# Design review: a minibinder against a Vibrio tapetis DUF2249 protein

The surface covered by the binder combined hydrophobic side chains from the target's helices with nearby loops bearing proline and arginine. The target was a DUF2249 domain-containing protein from Vibrio tapetis, possibly a single domain of it, and the binder was a 64-residue helical miniprotein. All structures and all effects on binding came from computation, with nothing measured.

Target sequence: MDLQQVTSLDVSELEPPQPMQLITAALQKLAIGEVVSVKHRRIPFPLFDMLAGRFDYFCDEITSSHYQIYFWQLKDSKAKALAEHLSLNSRSKDQRDLEKLDLEKLALKKLGNHKSSSEHDK

Starting binder sequence: SAQEKKRVFREYFGLDTDREYRRWVRLFERFLRKNGLRLGDLSIEEMKEQIRAFAKDLGKRLFQ

This is the structural model for those sequences.
Amino acid sequence: MDLQQVTSLDVSELEPPQPMQLITAALQKLAIGEVVSVKHRRIPFPLFDMLAGRFDYFCDEITSSHYQIYFWQLKDSKAKALAEHLSLNSRSKDQRDLEKLDLEKLALKKLGNHKSSSEHDK
Amino acid sequence: SAQEKKRVFREYFGLDTDREYRRWVRLFERFLRKNGLRLGDLSIEEMKEQIRAFAKDLGKRLFQ
């Protein structure tokens, strides 16, 4: 597996315009077969308008303040498949972690509310 | 109103402070002036259209 095919950025604690600057700089270097994966605290609406017609992407909402966004070149089916794989692995891990926490709460017989996040959607 | 325009602009760009808002809105006003427009003359819907046009113009310059 070629580890150079994925660039990972965490811009969730950066002030505007730093997230946009870092993401666009990474996209300017993006090659066929590669993916940029971004952790962000909000949906970056301006970025999607800036990239319209130039890059493909999708955005996973993990929580209301945590989004994972994957970018790749237009018509790059290999990079798209890689991005989808990264997304599925990340979401499966989060689901298992939430189930583990729920089981621990039940075992301890604490307050029975399971509002530790997220499950709704939202 | 001017207050509603500020809120719409800040939400779109994710601007957490008035300092960030003042910097970004100045860039936007420059874009509007180049296109013969003034922020004060726009309806909310016209402003939303121009905000998206401004973002597309930025992308055009960055990804020539």

Each design was made from the best one so far, called the baseline, and compared with it. Every swap was in the binder.

## The binder's tail and helix 3

The first design combined L15→Q, D16→F and F63→Y. In the loop after helix 1, L15 had rested on target P16, and D16 had formed salt bridges with target R41 and R42. In the tail, F63 had lain against target T24, L27, Q28, L51, R54 and F55. Compared with the baseline, the swaps were predicted to reduce affinity sharply. No reliable binding pose emerged. Losing the salt bridges or putting a hydroxyl into a largely hydrophobic site could each have been responsible.

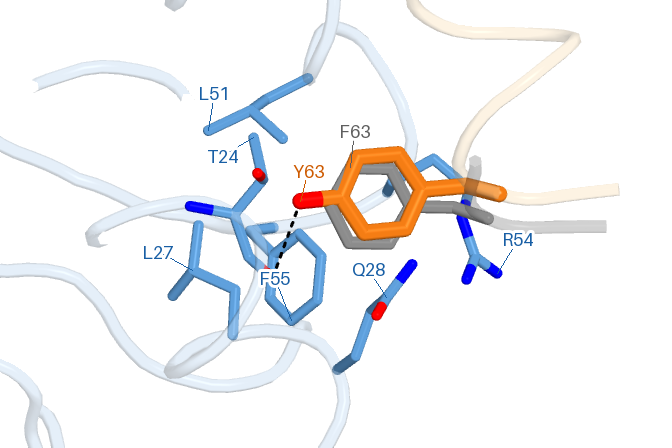
F63→Y beside target T24, L27, Q28, L51, R54 and F55, with the old side chain gray, the new one orange and target residues blue. The close-ups each come from a single predicted structure, whose polar contacts are dashed; the text counts only contacts that most of the models share.

A55→M changed a helix 3 alanine that had only grazed target P46, D49 and M50. The predicted outcome was a tighter binder, which became the baseline. Methionine packed against those residues and also reached target M20. Its long, flexible, nonpolar side chain probably filled space that alanine had left empty.

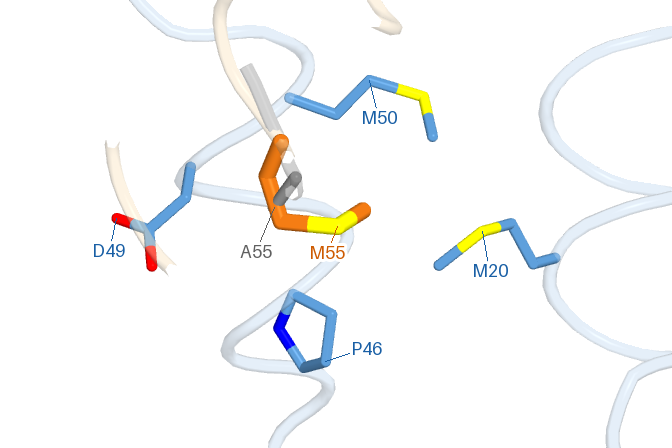
A55→M with target M20, P46, D49 and M50.

K56→R replaced a helix 3 lysine at the fringe of target D49. Predicted affinity was maintained, and the baseline stayed. Arginine made the same faint contact, suggesting that either positive side chain served at this edge.

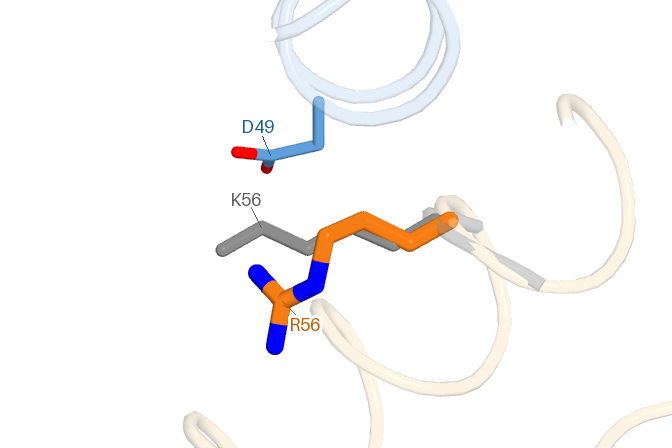
K56→R next to target D49.

F13→L, K60→L and F63→Q came together. F13, in helix 1, had packed on target P46, K60 in helix 3 on target R54, and F63 on its broad patch. According to the structural model, the swaps greatly decreased binding. The binder could not be placed with confidence. Removing two aromatic rings from the interface was a plausible cause, though their effects could not be separated from that of K60→L.

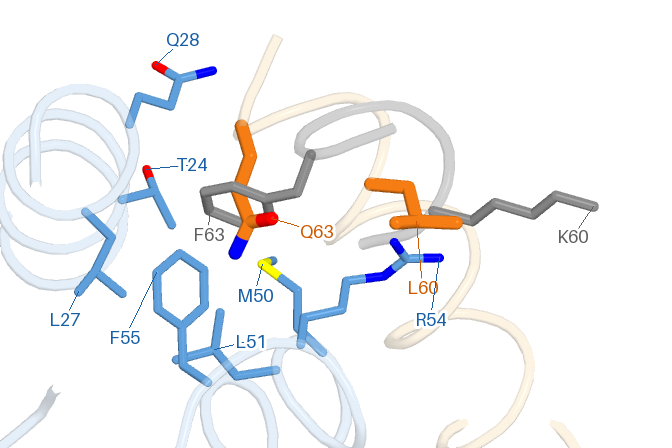
F63→Q and K60→L, laid onto the baseline's pose, near target T24, L27, Q28, R54 and F55.

R52→K altered a helix 3 arginine lying against target D49. The swap was predicted to preserve affinity and was not kept. Lysine lay against the same aspartate, so a long, positive side chain seemed sufficient, with or without arginine's guanidinium group.

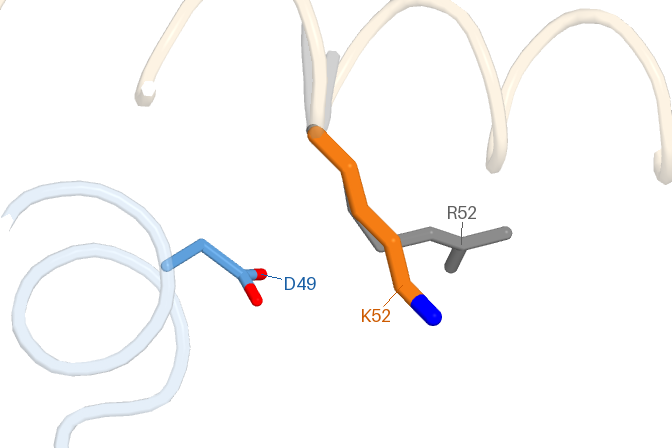
R52→K beside target D49.

L58→K put a charge in helix 3 where leucine had packed on target M50. The design was expected to bind on par with the baseline, which was retained. Lysine still packed on M50, presumably using its hydrocarbon stem while its charged tip stayed in solvent.

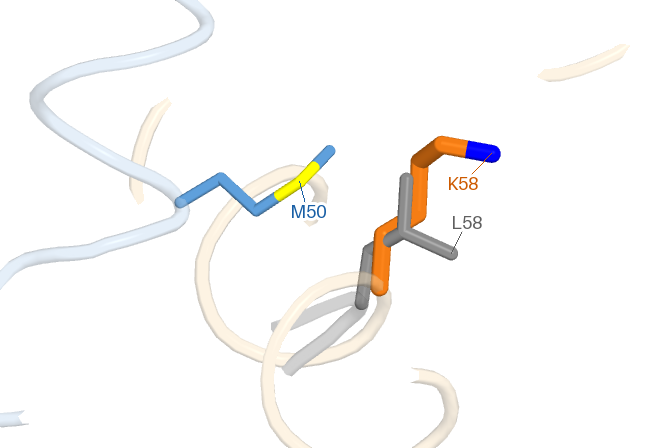
L58→K against target M50.

## Helix 1, the tail and their neighbors

Y12→K replaced a helix 1 tyrosine that had packed on target F45 and P46 and hydrogen-bonded to target D49. Predicted affinity fell steeply from the baseline. No trustworthy pose remained. Although lysine could in principle pair with the aspartate, it lacked the flat ring that probably suited the phenylalanine and proline.

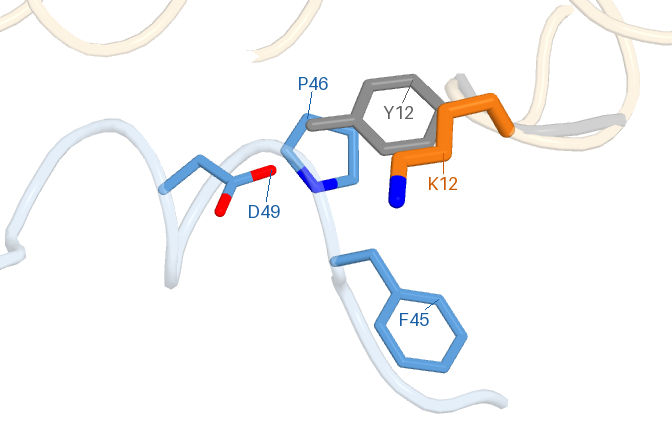
Y12→K, laid onto the baseline's pose, with target F45, P46 and D49.

The next design carried G14→L, E20→W and L62→V. Loop residue G14 had brushed target P16 and R42, and E20 in helix 2 had sat near the like-charged target E15. L62, late in helix 3, had packed on target T24 and Q28, with a backbone hydrogen bond to Q28. In the model, the swaps decreased binding. L14 now met target R42 and W20 met target P17, while V62 kept the hydrogen bond but moved its packing to target M50. The new contacts may not have repaid the loss at T24 and Q28, or leucine may have strained a loop shaped around glycine.

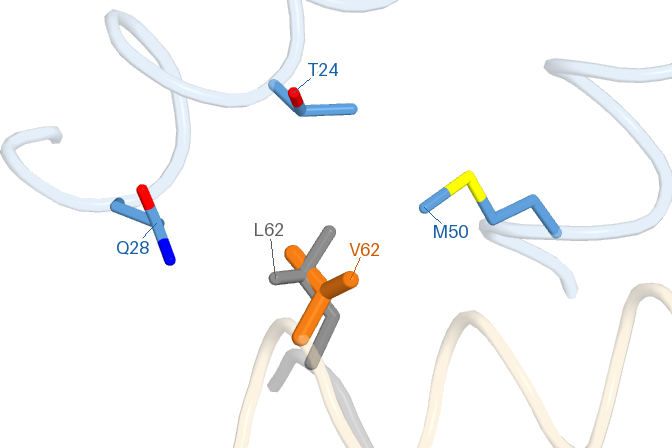
L62→V among target T24, Q28 and M50.

F63→N changed only the tail phenylalanine, which had spanned the patch including target L27, L51 and F55. It was predicted to reduce affinity severely. The model gave no dependable pose. A small polar amide presumably could not cover this hydrophobic surface, and here the loss could be assigned to position 63 alone.

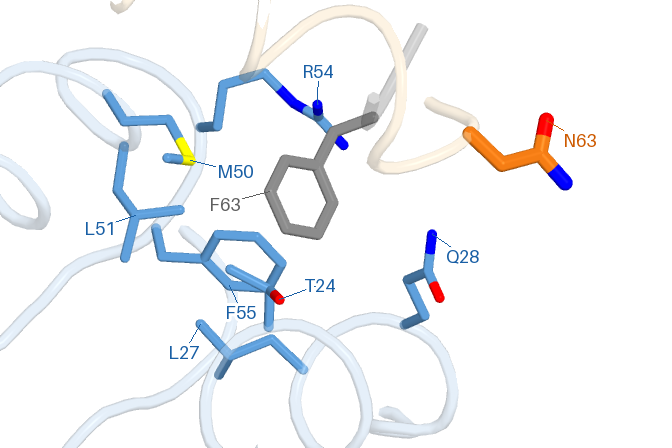
F63→N facing target T24, L27, Q28, M50, L51, R54 and F55.

E20→V, L62→Y and F63→W altered the glutamate near target E15, the leucine on target T24 and Q28, and the adjoining phenylalanine. The predicted result was a looser binder than the baseline. V20 grazed target P16, Y62 hydrogen-bonded to target T24 and Q28 while packing on them and on M50, and W63 covered the same residues as F63. Binder L58, however, lost its contact with target M50. Two larger rings side by side may have crowded the site despite the added hydrogen bonds.

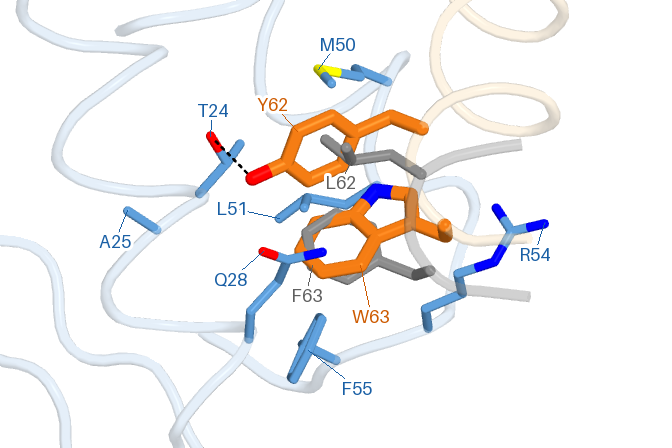
F63→W and L62→Y near target T24, Q28, M50, L51, R54 and F55.

F13→I, M55→I and K56→H replaced the ring on target P46, the methionine reaching target M20, and the lysine skirting target D49. Computed affinity dropped far below the baseline. No convincing pose was found. Isoleucine branches close to the backbone and might have matched neither the ring's flat face nor methionine's reach, but no swap was isolated.

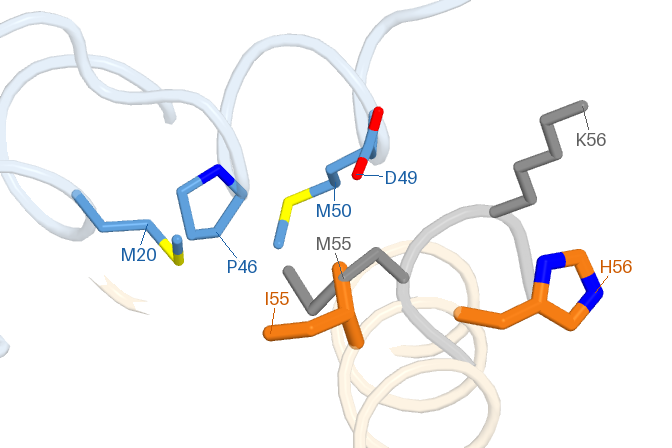
M55→I and K56→H with target M20, P46, D49 and M50.

E11→I, Y12→A and G59→L were made together. E11, in helix 1, had no steady target contact, Y12 had engaged target F45, P46 and D49, and G59 in helix 3 had lightly touched target M50 and R54. The model indicated a large decrease in binding. The binder's placement became uncertain. Removing the tyrosine ring might have been enough, as the lysine variant suggested, and leucine may also have lacked room at position 59.

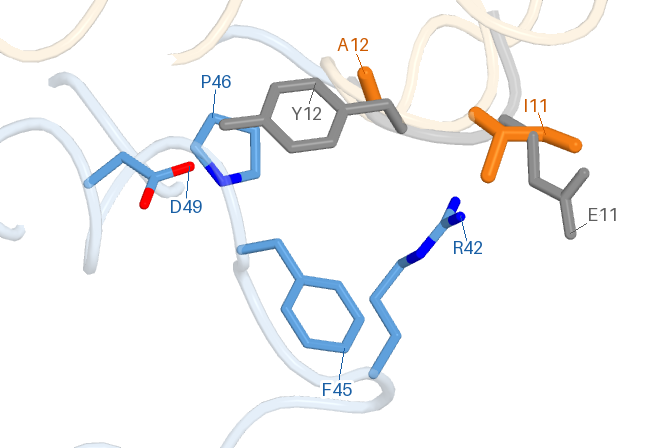
Y12→A and E11→I, laid onto the baseline's pose, near target R42, F45, P46 and D49.

E11→D, Y12→I and L15→Y changed the same noncontacting glutamate, the tyrosine at target F45, P46 and D49, and the leucine on target P16. They were predicted to reduce affinity. D11 stayed clear of the target, I12 only grazed target P46, and Y15 only brushed target R42, although binder L62 gained packing on target M50. Thinner packing at positions 12 and 15, with the hydrogen bond to D49 gone, was the likely cost.

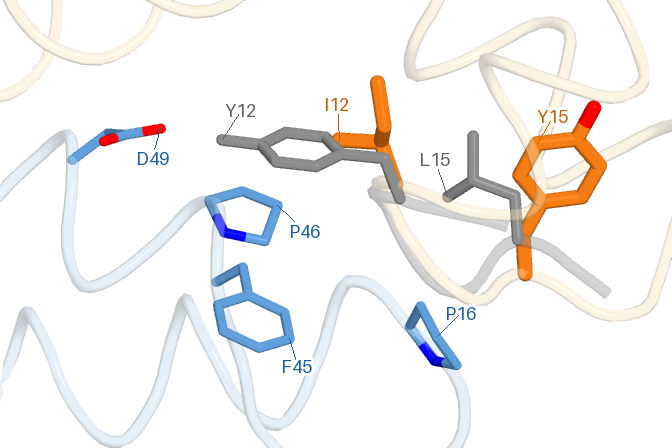
Y12→I and L15→Y with target P16, F45, P46 and D49.

## The middle of the interface, helix 2 and the rim

M55→W enlarged the side chain packed among target M20, P46, D49 and M50. The design was expected to bind far more loosely than the baseline. Tryptophan touched the same residues, and binder E20 no longer sat near target E15, so the contacts alone did not explain the loss. Since methionine had also beaten alanine, the site probably held a limited space that a rigid double ring overfilled.

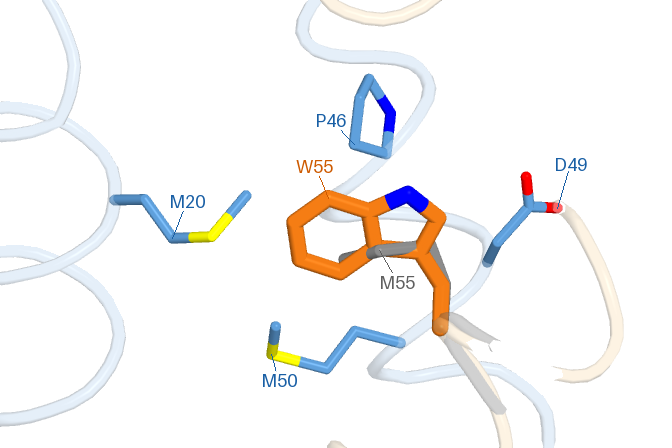
M55→W among target M20, P46, D49 and M50.

E20→D, K56→R and F63→M changed the acid near target E15, the lysine at the edge of target D49, and the tail's ring. Predicted affinity decreased greatly. D20 grazed target P16, and R56 grazed target D49 and R54. M63 kept target T24, L27, Q28 and F55 but lost L51 and R54, while binder L62 came away from target T24. With K56→R neutral on its own, poorer coverage by the tail was the leading suspect, though E20→D could have contributed.

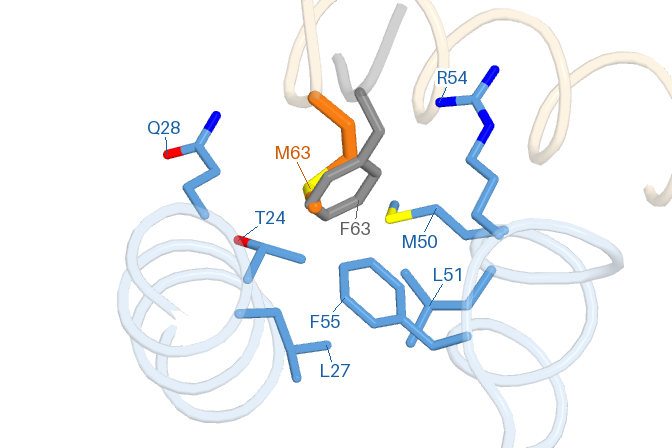
F63→M facing target T24, L27, Q28, M50, L51, R54 and F55.

E20→Q, Y21→F and I51→M followed. E20 had been close to target E15, whereas Y21 in helix 2 and I51 in helix 3 had no steady target contact. According to the model, the swaps increased binding, and all three entered the baseline. Q20 lightly touched target E15 and P16, and F21 and M51 remained off the interface. A neutral amide may have relieved charge repulsion, but earlier designs that removed this charge alongside other swaps had lost ground, and changes within the binder's own packing could also have mattered.

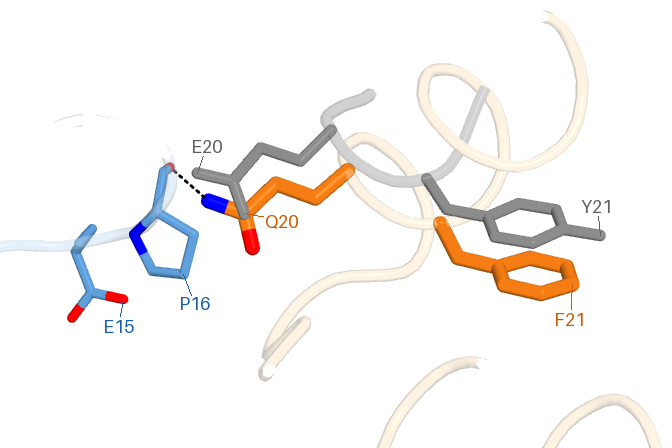
E20→Q and Y21→F near target E15 and P16.

G14→A, M55→W and G59→R replaced the glycine by target P16 and R42, the central methionine, and the glycine by target M50 and R54. They were predicted to reduce affinity drastically. No pose could be trusted. M55→W had been very costly alone and might have accounted for this, leaving the effect of either glycine swap unresolved.

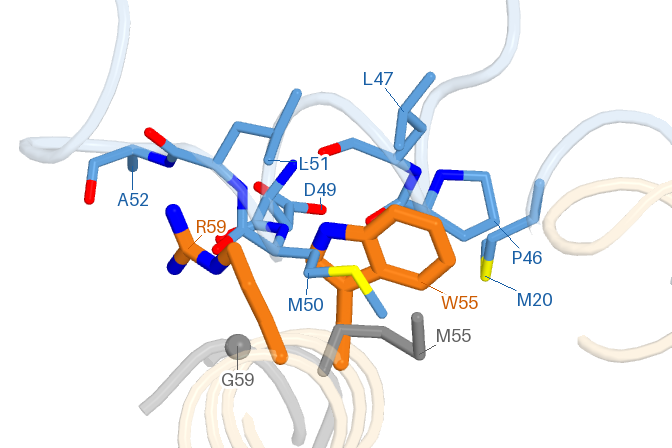
M55→W and G59→R, laid onto the baseline's pose, near target M20, P46, D49, M50 and L51.

In the design with W24→Q, L27→Q and K60→R, the old helix 2 tryptophan had packed on target P17, the leucine in that helix had no steady target contact, and the lysine had skimmed target R54. The predicted outcome was a tighter binder, and it became the baseline. Neither glutamine made steady target contact, R60 still only skimmed R54, and binder Q20 now packed on target P16. Removing the bulky tryptophan may have let helix 2 settle differently, but the contacts offered little explanation and no single swap could be credited.

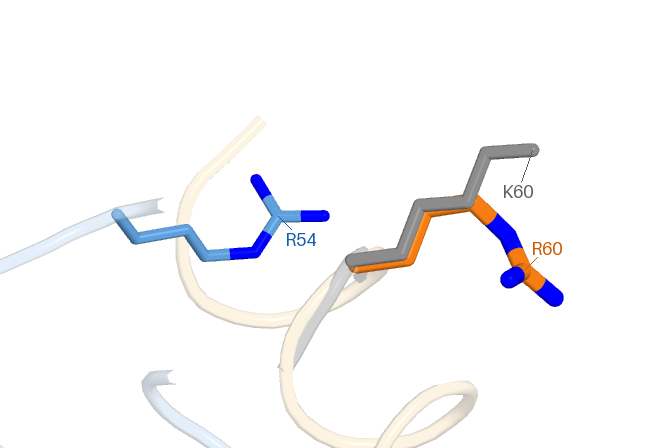
K60→R beside target R54.

Y12→F, D16→N and K56→F altered the tyrosine hydrogen-bonded to target D49, the aspartate paired with target R41 and R42, and the lysine near D49. Computed affinity decreased relative to the baseline. F12 kept its packing on target F45 and P46 but lost the hydrogen bond, and N16 exchanged the salt bridges for a hydrogen bond to target E15. F56 only brushed target D49, M50 and A52. Binder R52 gained a salt bridge to D49, which apparently did not offset the lost polar contacts.

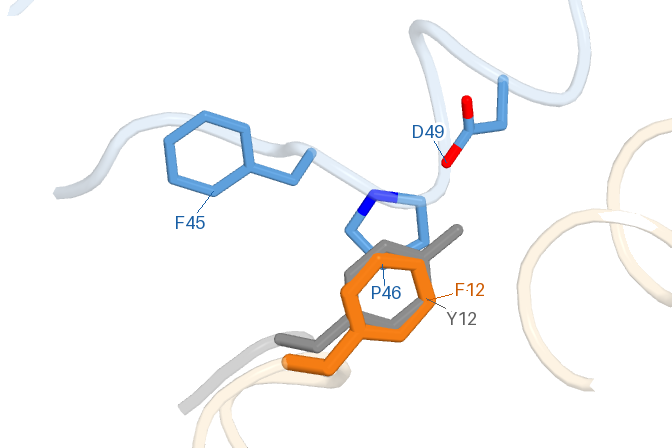
Y12→F with target F45, P46 and D49.

## What the target wants from a binder

The best design carried E20→Q, Y21→F, W24→Q, L27→Q, I51→M, A55→M and K60→R. It was predicted to bind far better than the start, with a confidently modelled interface.

Final binder sequence: SAQEKKRVFREYFGLDTDRQFRRQVRQFERFLRKNGLRLGDLSIEEMKEQMRAFMKDLGRRLFQ

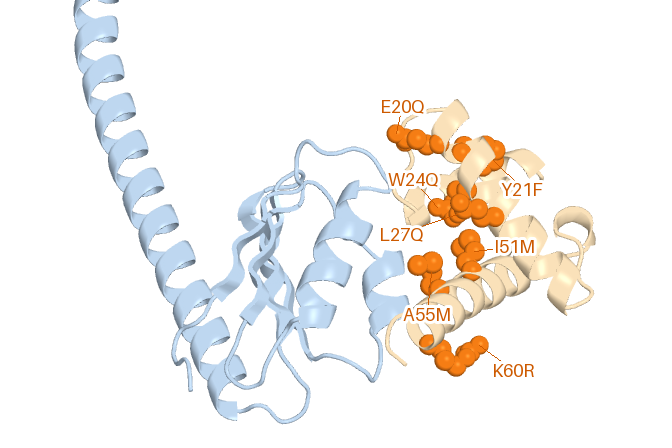
The final complex, with the target pale blue, the binder pale orange and side chains that differ from the start as orange spheres.

The predictions favored three binder anchors, each supported by single swaps: tyrosine at 12 against target F45, P46 and D49; methionine at 55 among target M20, P46, D49 and M50; and phenylalanine at 63 on the patch around target L27, L51 and F55. They disfavored losing the ring at 12, a tiny or very bulky side chain at 55, and a small polar one at 63, where no design with any replacement matched its baseline.

With less certainty, because the swaps came in groups, they favored keeping binder F13 on target P46, D16 opposite target R41 and R42, and L62 on target T24 and Q28. The same caution applied to the glycines at 59 and 14, the latter ending with a backbone hydrogen bond to target R42, and to a neutral glutamine at 20 near target E15. Binder positions 52 and 56 accepted lysine or arginine, and 58 accepted leucine or lysine. Overall, the predictions favored closely fitted nonpolar anchors with complementary charges at the rim, and extra bulk or contacts alone did not reliably help.